Designing a minibinder against a UPF0033 domain-containing protein

The starting design is a helical, 94-residue minibinder that lays its second and fourth helices against a UPF0033 domain-containing protein from Gammaproteobacteria.

Target sequence: MEILDLRNLHCPMPILKTKQALQKMNEGEEITVVTTDPHSEIDFKAFLGKTSNQLMKFWVKDGEYFFIIKKING

Starting design: EEEEEEEEEEDEEEELDEEEIEEMLEIMEEQLDALKDEIEELGEEEALEEARRKIKRARRRKPDPKTVREIRRLYRNLMSKVLEKYEAEQAEED

Predicted structure:
């Protein structure tokens, strides 16, 4: 499991960085993403809904948004 | 004469090459497509069309940084309105 720190990036940059990271991952691998942009929840839901990748967990803590994403080749 | 052509680096941490700029534009277009119904329910059809048109044009012609910045602003404005809608709906369930 790898942590991708995308705090202080504005949309759509967290999606861009996450997509780039997912392209380098193997099927079944998971990555944890951390953002601070409040648009992230909607941005990530729309992004993942268009892909085969799976949102395994989402939570918010102290203004930080956390996503655990599983790489699924589609 | 106002020559406000000084390029301020609003996204100074960002060093996108041409390939990454194209990918970002594609992402924004796909995200707007995914949220089209919600944006239209908000009455923002004109803003959606403007953003989509600018993105399509920018994807055909290598955009300068000012154009990319404008597109991102339009995109974020639309996302903010969708977010406000979601937050309002969740609050009403209280």

Binder helix 2 runs from the target's P12, I15 and L16 across to its D43, A46, F47 and K50. Helix 4 meets the target loop at H10 to P12, along with target P38, H39, I42 and D43. All structures and mutation effects here come from computational prediction, not measurement. Each round mutates the baseline, meaning the best design so far.

In round 1, E22Y+E30N+E92A is predicted to stabilize the complex. On helix 2, E30 only grazed target K50, whereas N30 rests against it and makes a backbone hydrogen bond. Positions 22 and 92 have no steady contact before or after, but E8 and E12 on binder helix 1 now engage the target loop around H10. No single mutation can take the credit, and all three are carried forward.

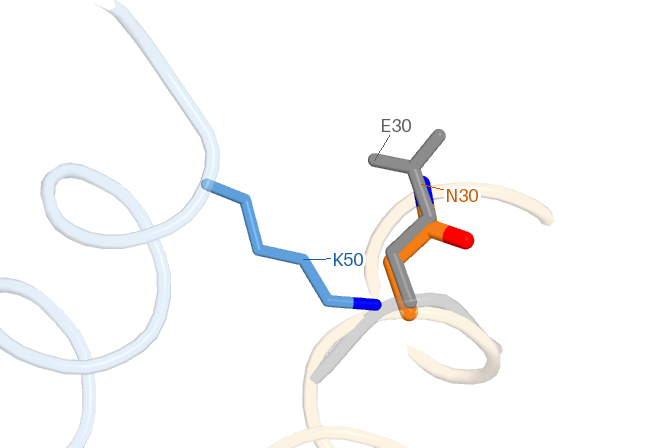
E30N beside target K50, with the old side chain in gray, the new one in orange and the target in blue. Throughout, dashed lines are the polar contacts of just the one model drawn; the text counts only contacts that most of the models share.

Round 2 tries I27V+Q31E+Y75S, and computed binding drops sharply. The shorter valine keeps target I15 but loses L16 and K19. Binder Q31 and Y75 both hydrogen-bonded to target D43; now serine falls short and glutamate puts a negative charge near that aspartate, probably repelling it.

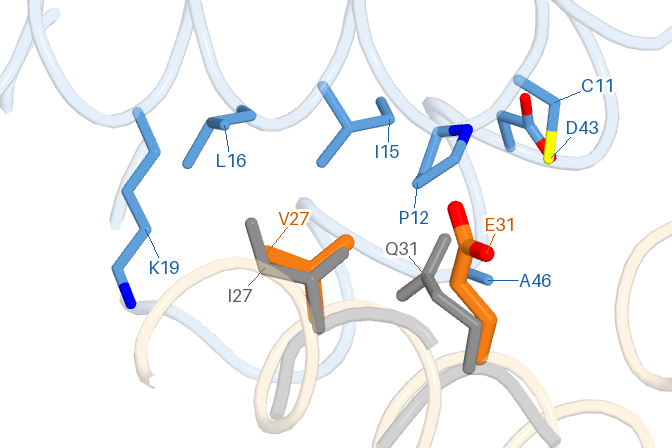
Q31E and I27V with target C11, P12, I15, L16, K19, D43 and A46.

Round 3, E4Q+E9A, leaves computed binding about the same, so the baseline stays. Neither helix 1 glutamate had a steady partner, and of the replacements only A9 brushes target H10.

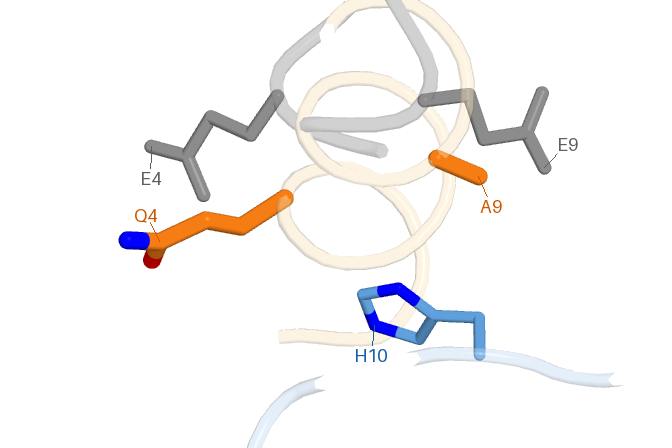
E9A and E4Q with target H10.

For Q31H+A34W+Y75I in round 4, the predicted effect is negative. H31 still hydrogen-bonds to the side chain of target D43 but gives up glutamine's bonds to the target backbone, and I75 makes no lasting contact. W34 trades target K50 for K45, A46 and G49, which apparently does not compensate.

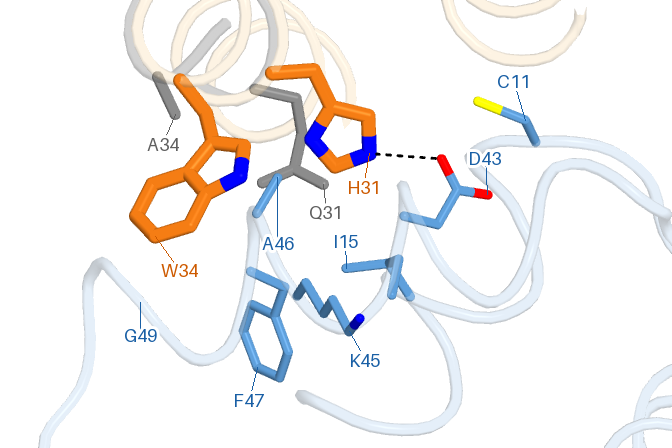
Q31H and A34W with target residues including D43, K45, A46, F47 and G49.

Round 5's I27D+A34F+V82F is predicted to destabilize the complex severely. No reliable binding arrangement emerges, so there are no new contacts to read. Placing a charge where I27 met the target's nonpolar I15 and L16 is a plausible cause, though the added phenylalanines may contribute.

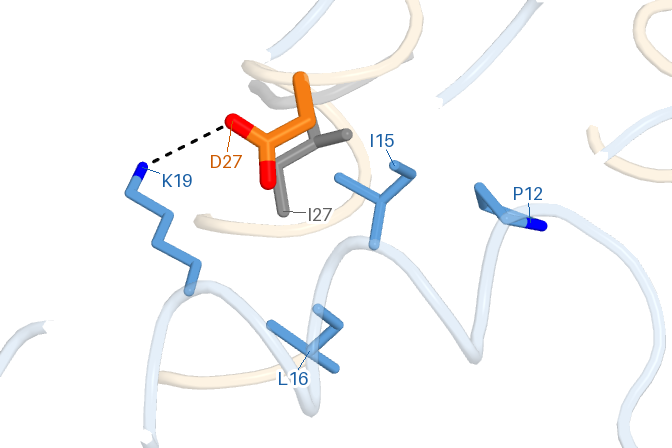
I27D with target P12, I15, L16 and K19.

With L16Y+Y86L in round 6, computed binding goes down. The binder's loop residue L16 touched target M13 and L16, and tyrosine keeps only M13. Position 86 on helix 4 reaches target I42 either way. Binder E20 gains a salt bridge to target K17, but binder E12 loses contacts around the target loop, which may matter more.

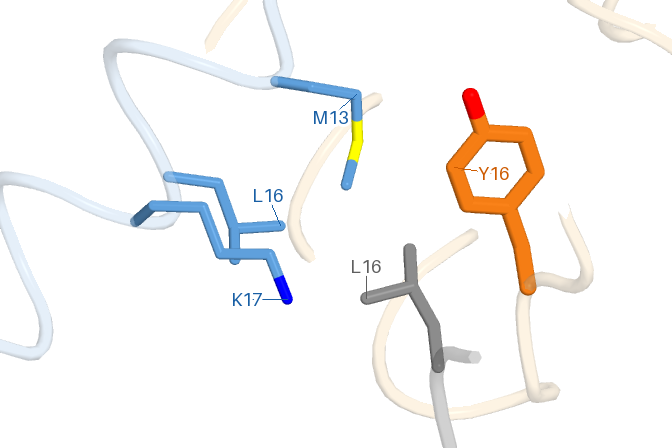
Binder L16Y with target M13, L16 and K17.

Round 7 introduces E12M+Q31M, with a negative predicted effect. M12 loses the glutamate's hold on target L9, H10 and M13. M31 still lies against target D43, A46 and F47 but cannot reproduce the amide's hydrogen bonds, and binder Y75 loses its bond to D43 too. Nonpolar bulk seems a poor substitute for these polar links.

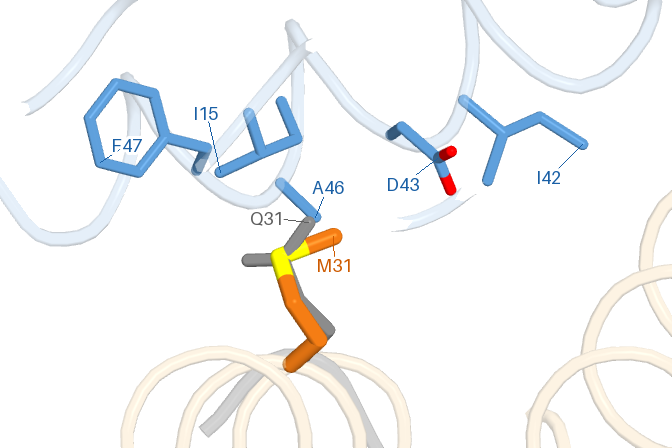
Q31M with target I15, I42, D43, A46 and F47.

In round 8, I27V+R72K+Y75K sends computed binding far down. Valine again reaches only target I15. K72 stays against target P12 but lacks arginine's hydrogen bond to the H10 backbone. K75 forms a salt bridge with target D43 while giving up the ring's contact with C11 and P12, so the new charge pair does not rescue the set.

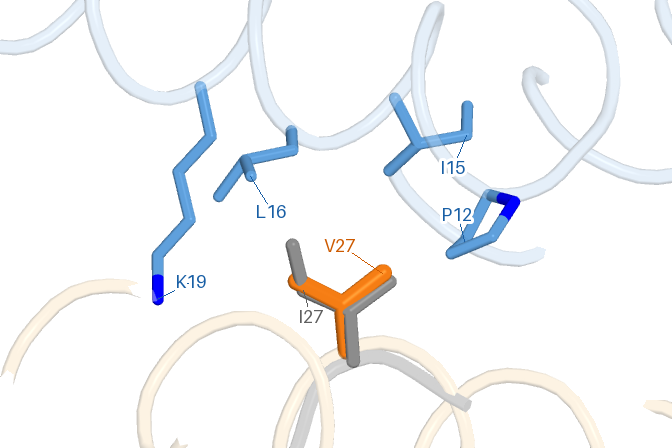
I27V with target P12, I15, L16 and K19.

Round 9 tests E23A+S80K+V82F, and the predicted effect is strongly negative. Alanine removes the salt bridge from binder E23 to target K19. The hydrogen bond from S80 to target H39 gives way to one from the lysine's backbone, while F82 keeps valine's partner, target I42. The polar changes may explain the drop, though a bulky ring at 82 could also be at fault.

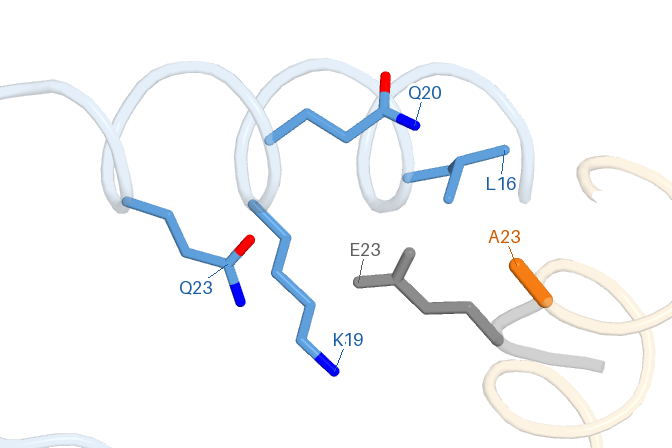
E23A with target L16, K19, Q20 and Q23.

Round 10 tests Q31N+V82L, and computed binding goes up. Asparagine, a shorter amide, retains the hydrogen bonds to the backbone of target D43 and F47, though here not the one to the D43 side chain. Leucine offers a larger aliphatic group to target I42. Binder E9 now touches target H10, and binder Y75 shifts its packing from target P12 to D43. A closer fit may be the reason, and both mutations join the baseline.

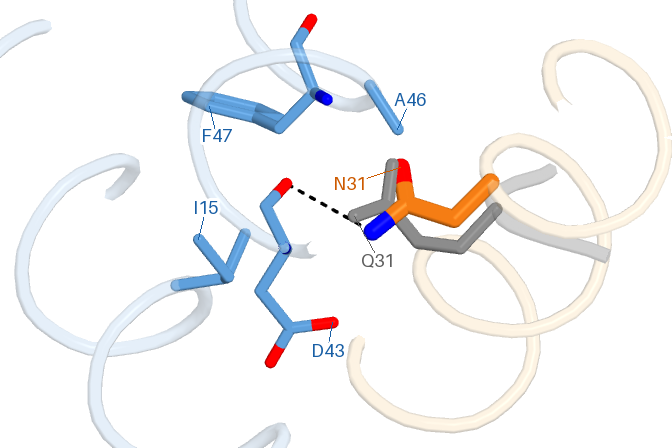
Q31N with target I15, D43, A46 and F47.

I27G+R76Q+L83A, in round 11, is predicted to destabilize the complex greatly. Glycine abandons target I15, L16 and K19 and may also weaken helix 2. A83 scarcely reaches target I42, where leucine covered both P38 and I42. Q76 adds hydrogen bonds with target C11 and H39, but the lost hydrophobic contact appears to dominate.

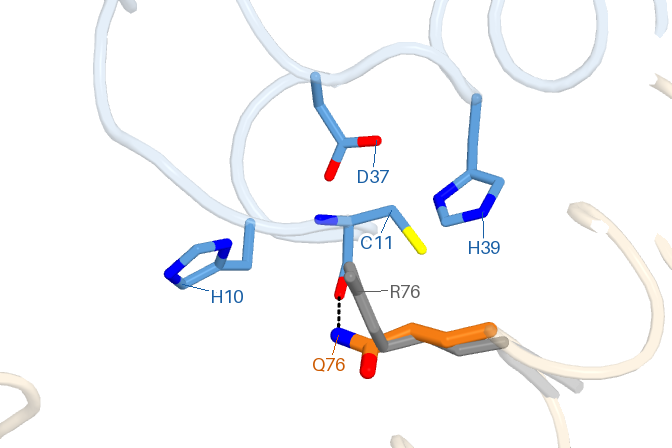
R76Q with target H10, C11, D37 and H39.

Round 12 brings A34R+R72G, and computed binding falls steeply. R34 keeps alanine's contacts with target A46 and K50 and adds G49. G72 loses the hydrogen bonds to the backbone of target H10 and C11, along with the contact to P12. Together with round 8, this suggests that R72 anchors the binder to the loop, although it is never mutated alone.

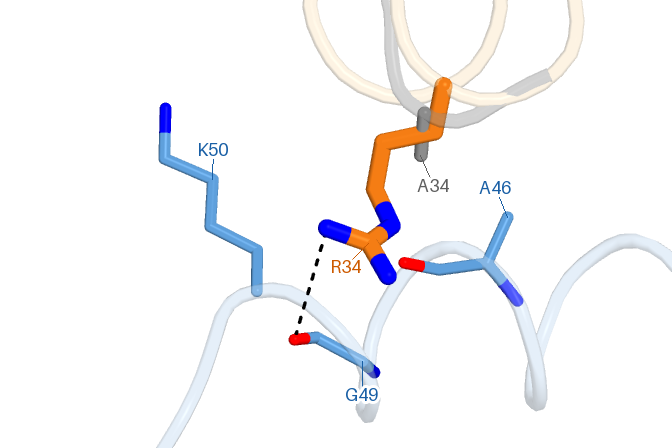
A34R with target A46, G49 and K50.

For round 13's E26R+L35T+R76Y, the predicted effect is large and negative. Reversing the charge at 26 on helix 2 removes a salt bridge to target K19, and the small, polar T35 no longer reaches target I42 and A46. Y76 keeps target C11 and adds H39, so the helix 2 losses are the likelier cause.

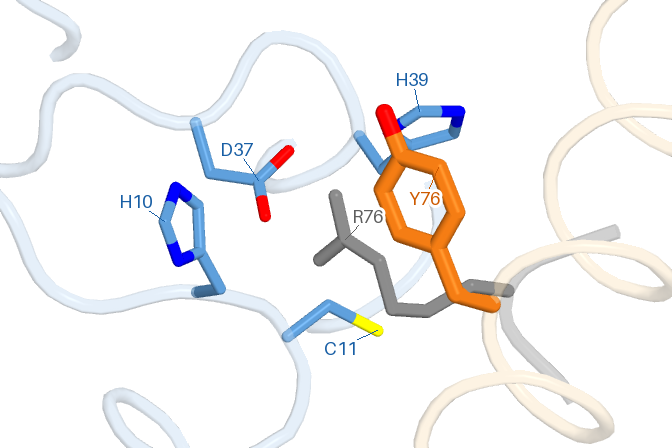
R76Y with target H10, C11, D37 and H39.

In round 14, E9Q+E20R+L35K is predicted to be highly destabilizing. The binder cannot be placed with confidence, so only the old contacts offer clues: E9 touched target H10, E20 hydrogen-bonded to target Q20, and L35 covered target I42 and A46. Burying lysine on that nonpolar patch would probably be costly.

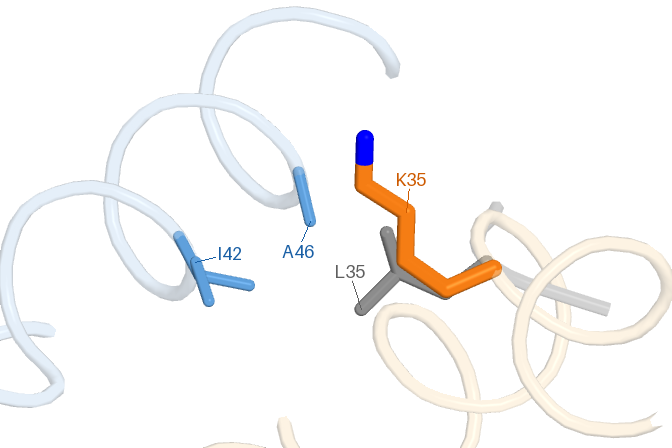
L35K with target I42 and A46.

Round 15, E8R+E23Q+N31Y, lowers computed binding by a wide margin. R8 loses the hydrogen bond to target H10, and Q23 exchanges the salt bridge with target K19 for a hydrogen bond to Q20. Y31 reaches target I15 but drops the bond to the F47 backbone. Binder I27, L35 and Y75 also lose contacts, perhaps because the ring crowds them.

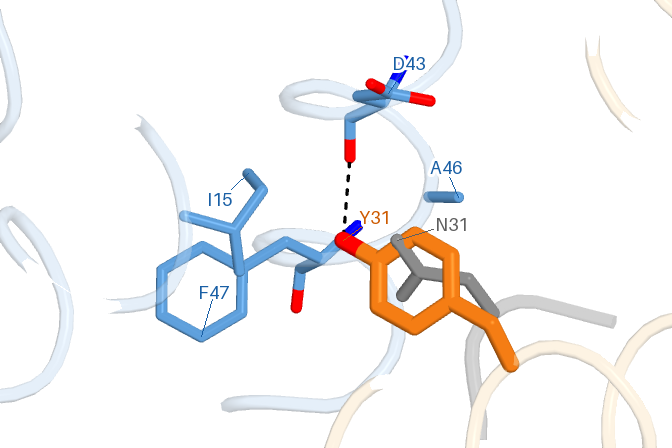
N31Y with target I15, D43, A46 and F47.

With E9H+L16H+Y75R in round 16, the predicted effect is strongly negative. H9 lets go of target H10, and H16 keeps target M13 but not target L16. R75 stays on target C11 and forms a salt bridge with D43, so its own contacts do not explain the result. As in many earlier setbacks, binder E12 loses its bonds to target H10.

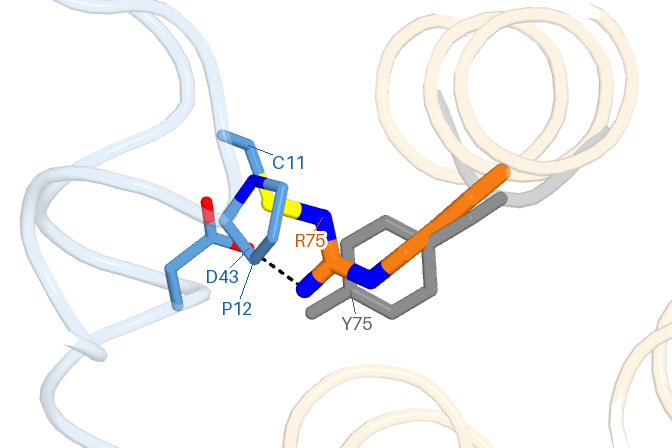
Y75R with target C11, P12 and D43.

With Y22H+M28I+M79L in round 17, the predicted effect is positive, and the mutations are kept. Position 22 still has no steady partner, and I28 meets target P12 as methionine did. L79 holds target H39 and adds D43, while binder R76 leaves target C11. Branched side chains are less flexible than methionine and may settle more readily, but their separate contributions are unknown.

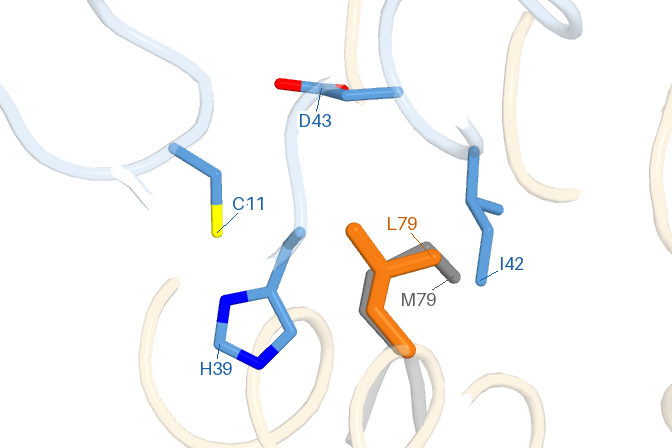
M79L with target C11, H39, I42 and D43.

The best design is the one from round 17, which differs from the start by E22H+M28I+E30N+Q31N+M79L+V82L+E92A. Its computed binding is far better than the starting design's, and its interface is modelled with confidence.

Final design: EEEEEEEEEEDEEEELDEEEIHEMLEIIENNLDALKDEIEELGEEEALEEARRKIKRARRRKPDPKTVREIRRLYRNLLSKLLEKYEAEQAAED

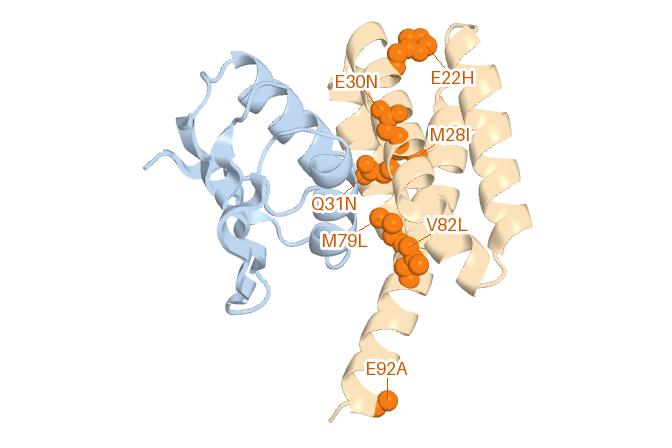
The final complex, with the target in pale blue, the binder in pale orange and side chains that differ from the start as orange spheres.

The predictions favor a binder that surrounds a polar center with aliphatic side chains, although every round combines mutations and the role of each position is therefore inferred. At the center, binder position 31 suits an amide that hydrogen-bonds to the backbone of target D43 and F47, with asparagine in the best design. Position 75 suits tyrosine, which both bonds to target D43 and covers C11. Around them, the favored binder residues are I27 on target I15 and L16, L16 on target M13, I28 on target P12, and leucines at 35, 79, 82 and 83 over the target surface from P38 to A46.

At the edges, the predictions favor binder R72 against the target loop's backbone, E8 and E12 toward target H10, acids at 23 and 26 near target K19, N30 beside target K50, and S80 at target H39. They disfavor designs that shorten or charge binder positions 27 and 35, trim L83, put an acid, a ring or methionine at 31, or replace R72 or Y75, even when the replacement offers a salt bridge to target D43.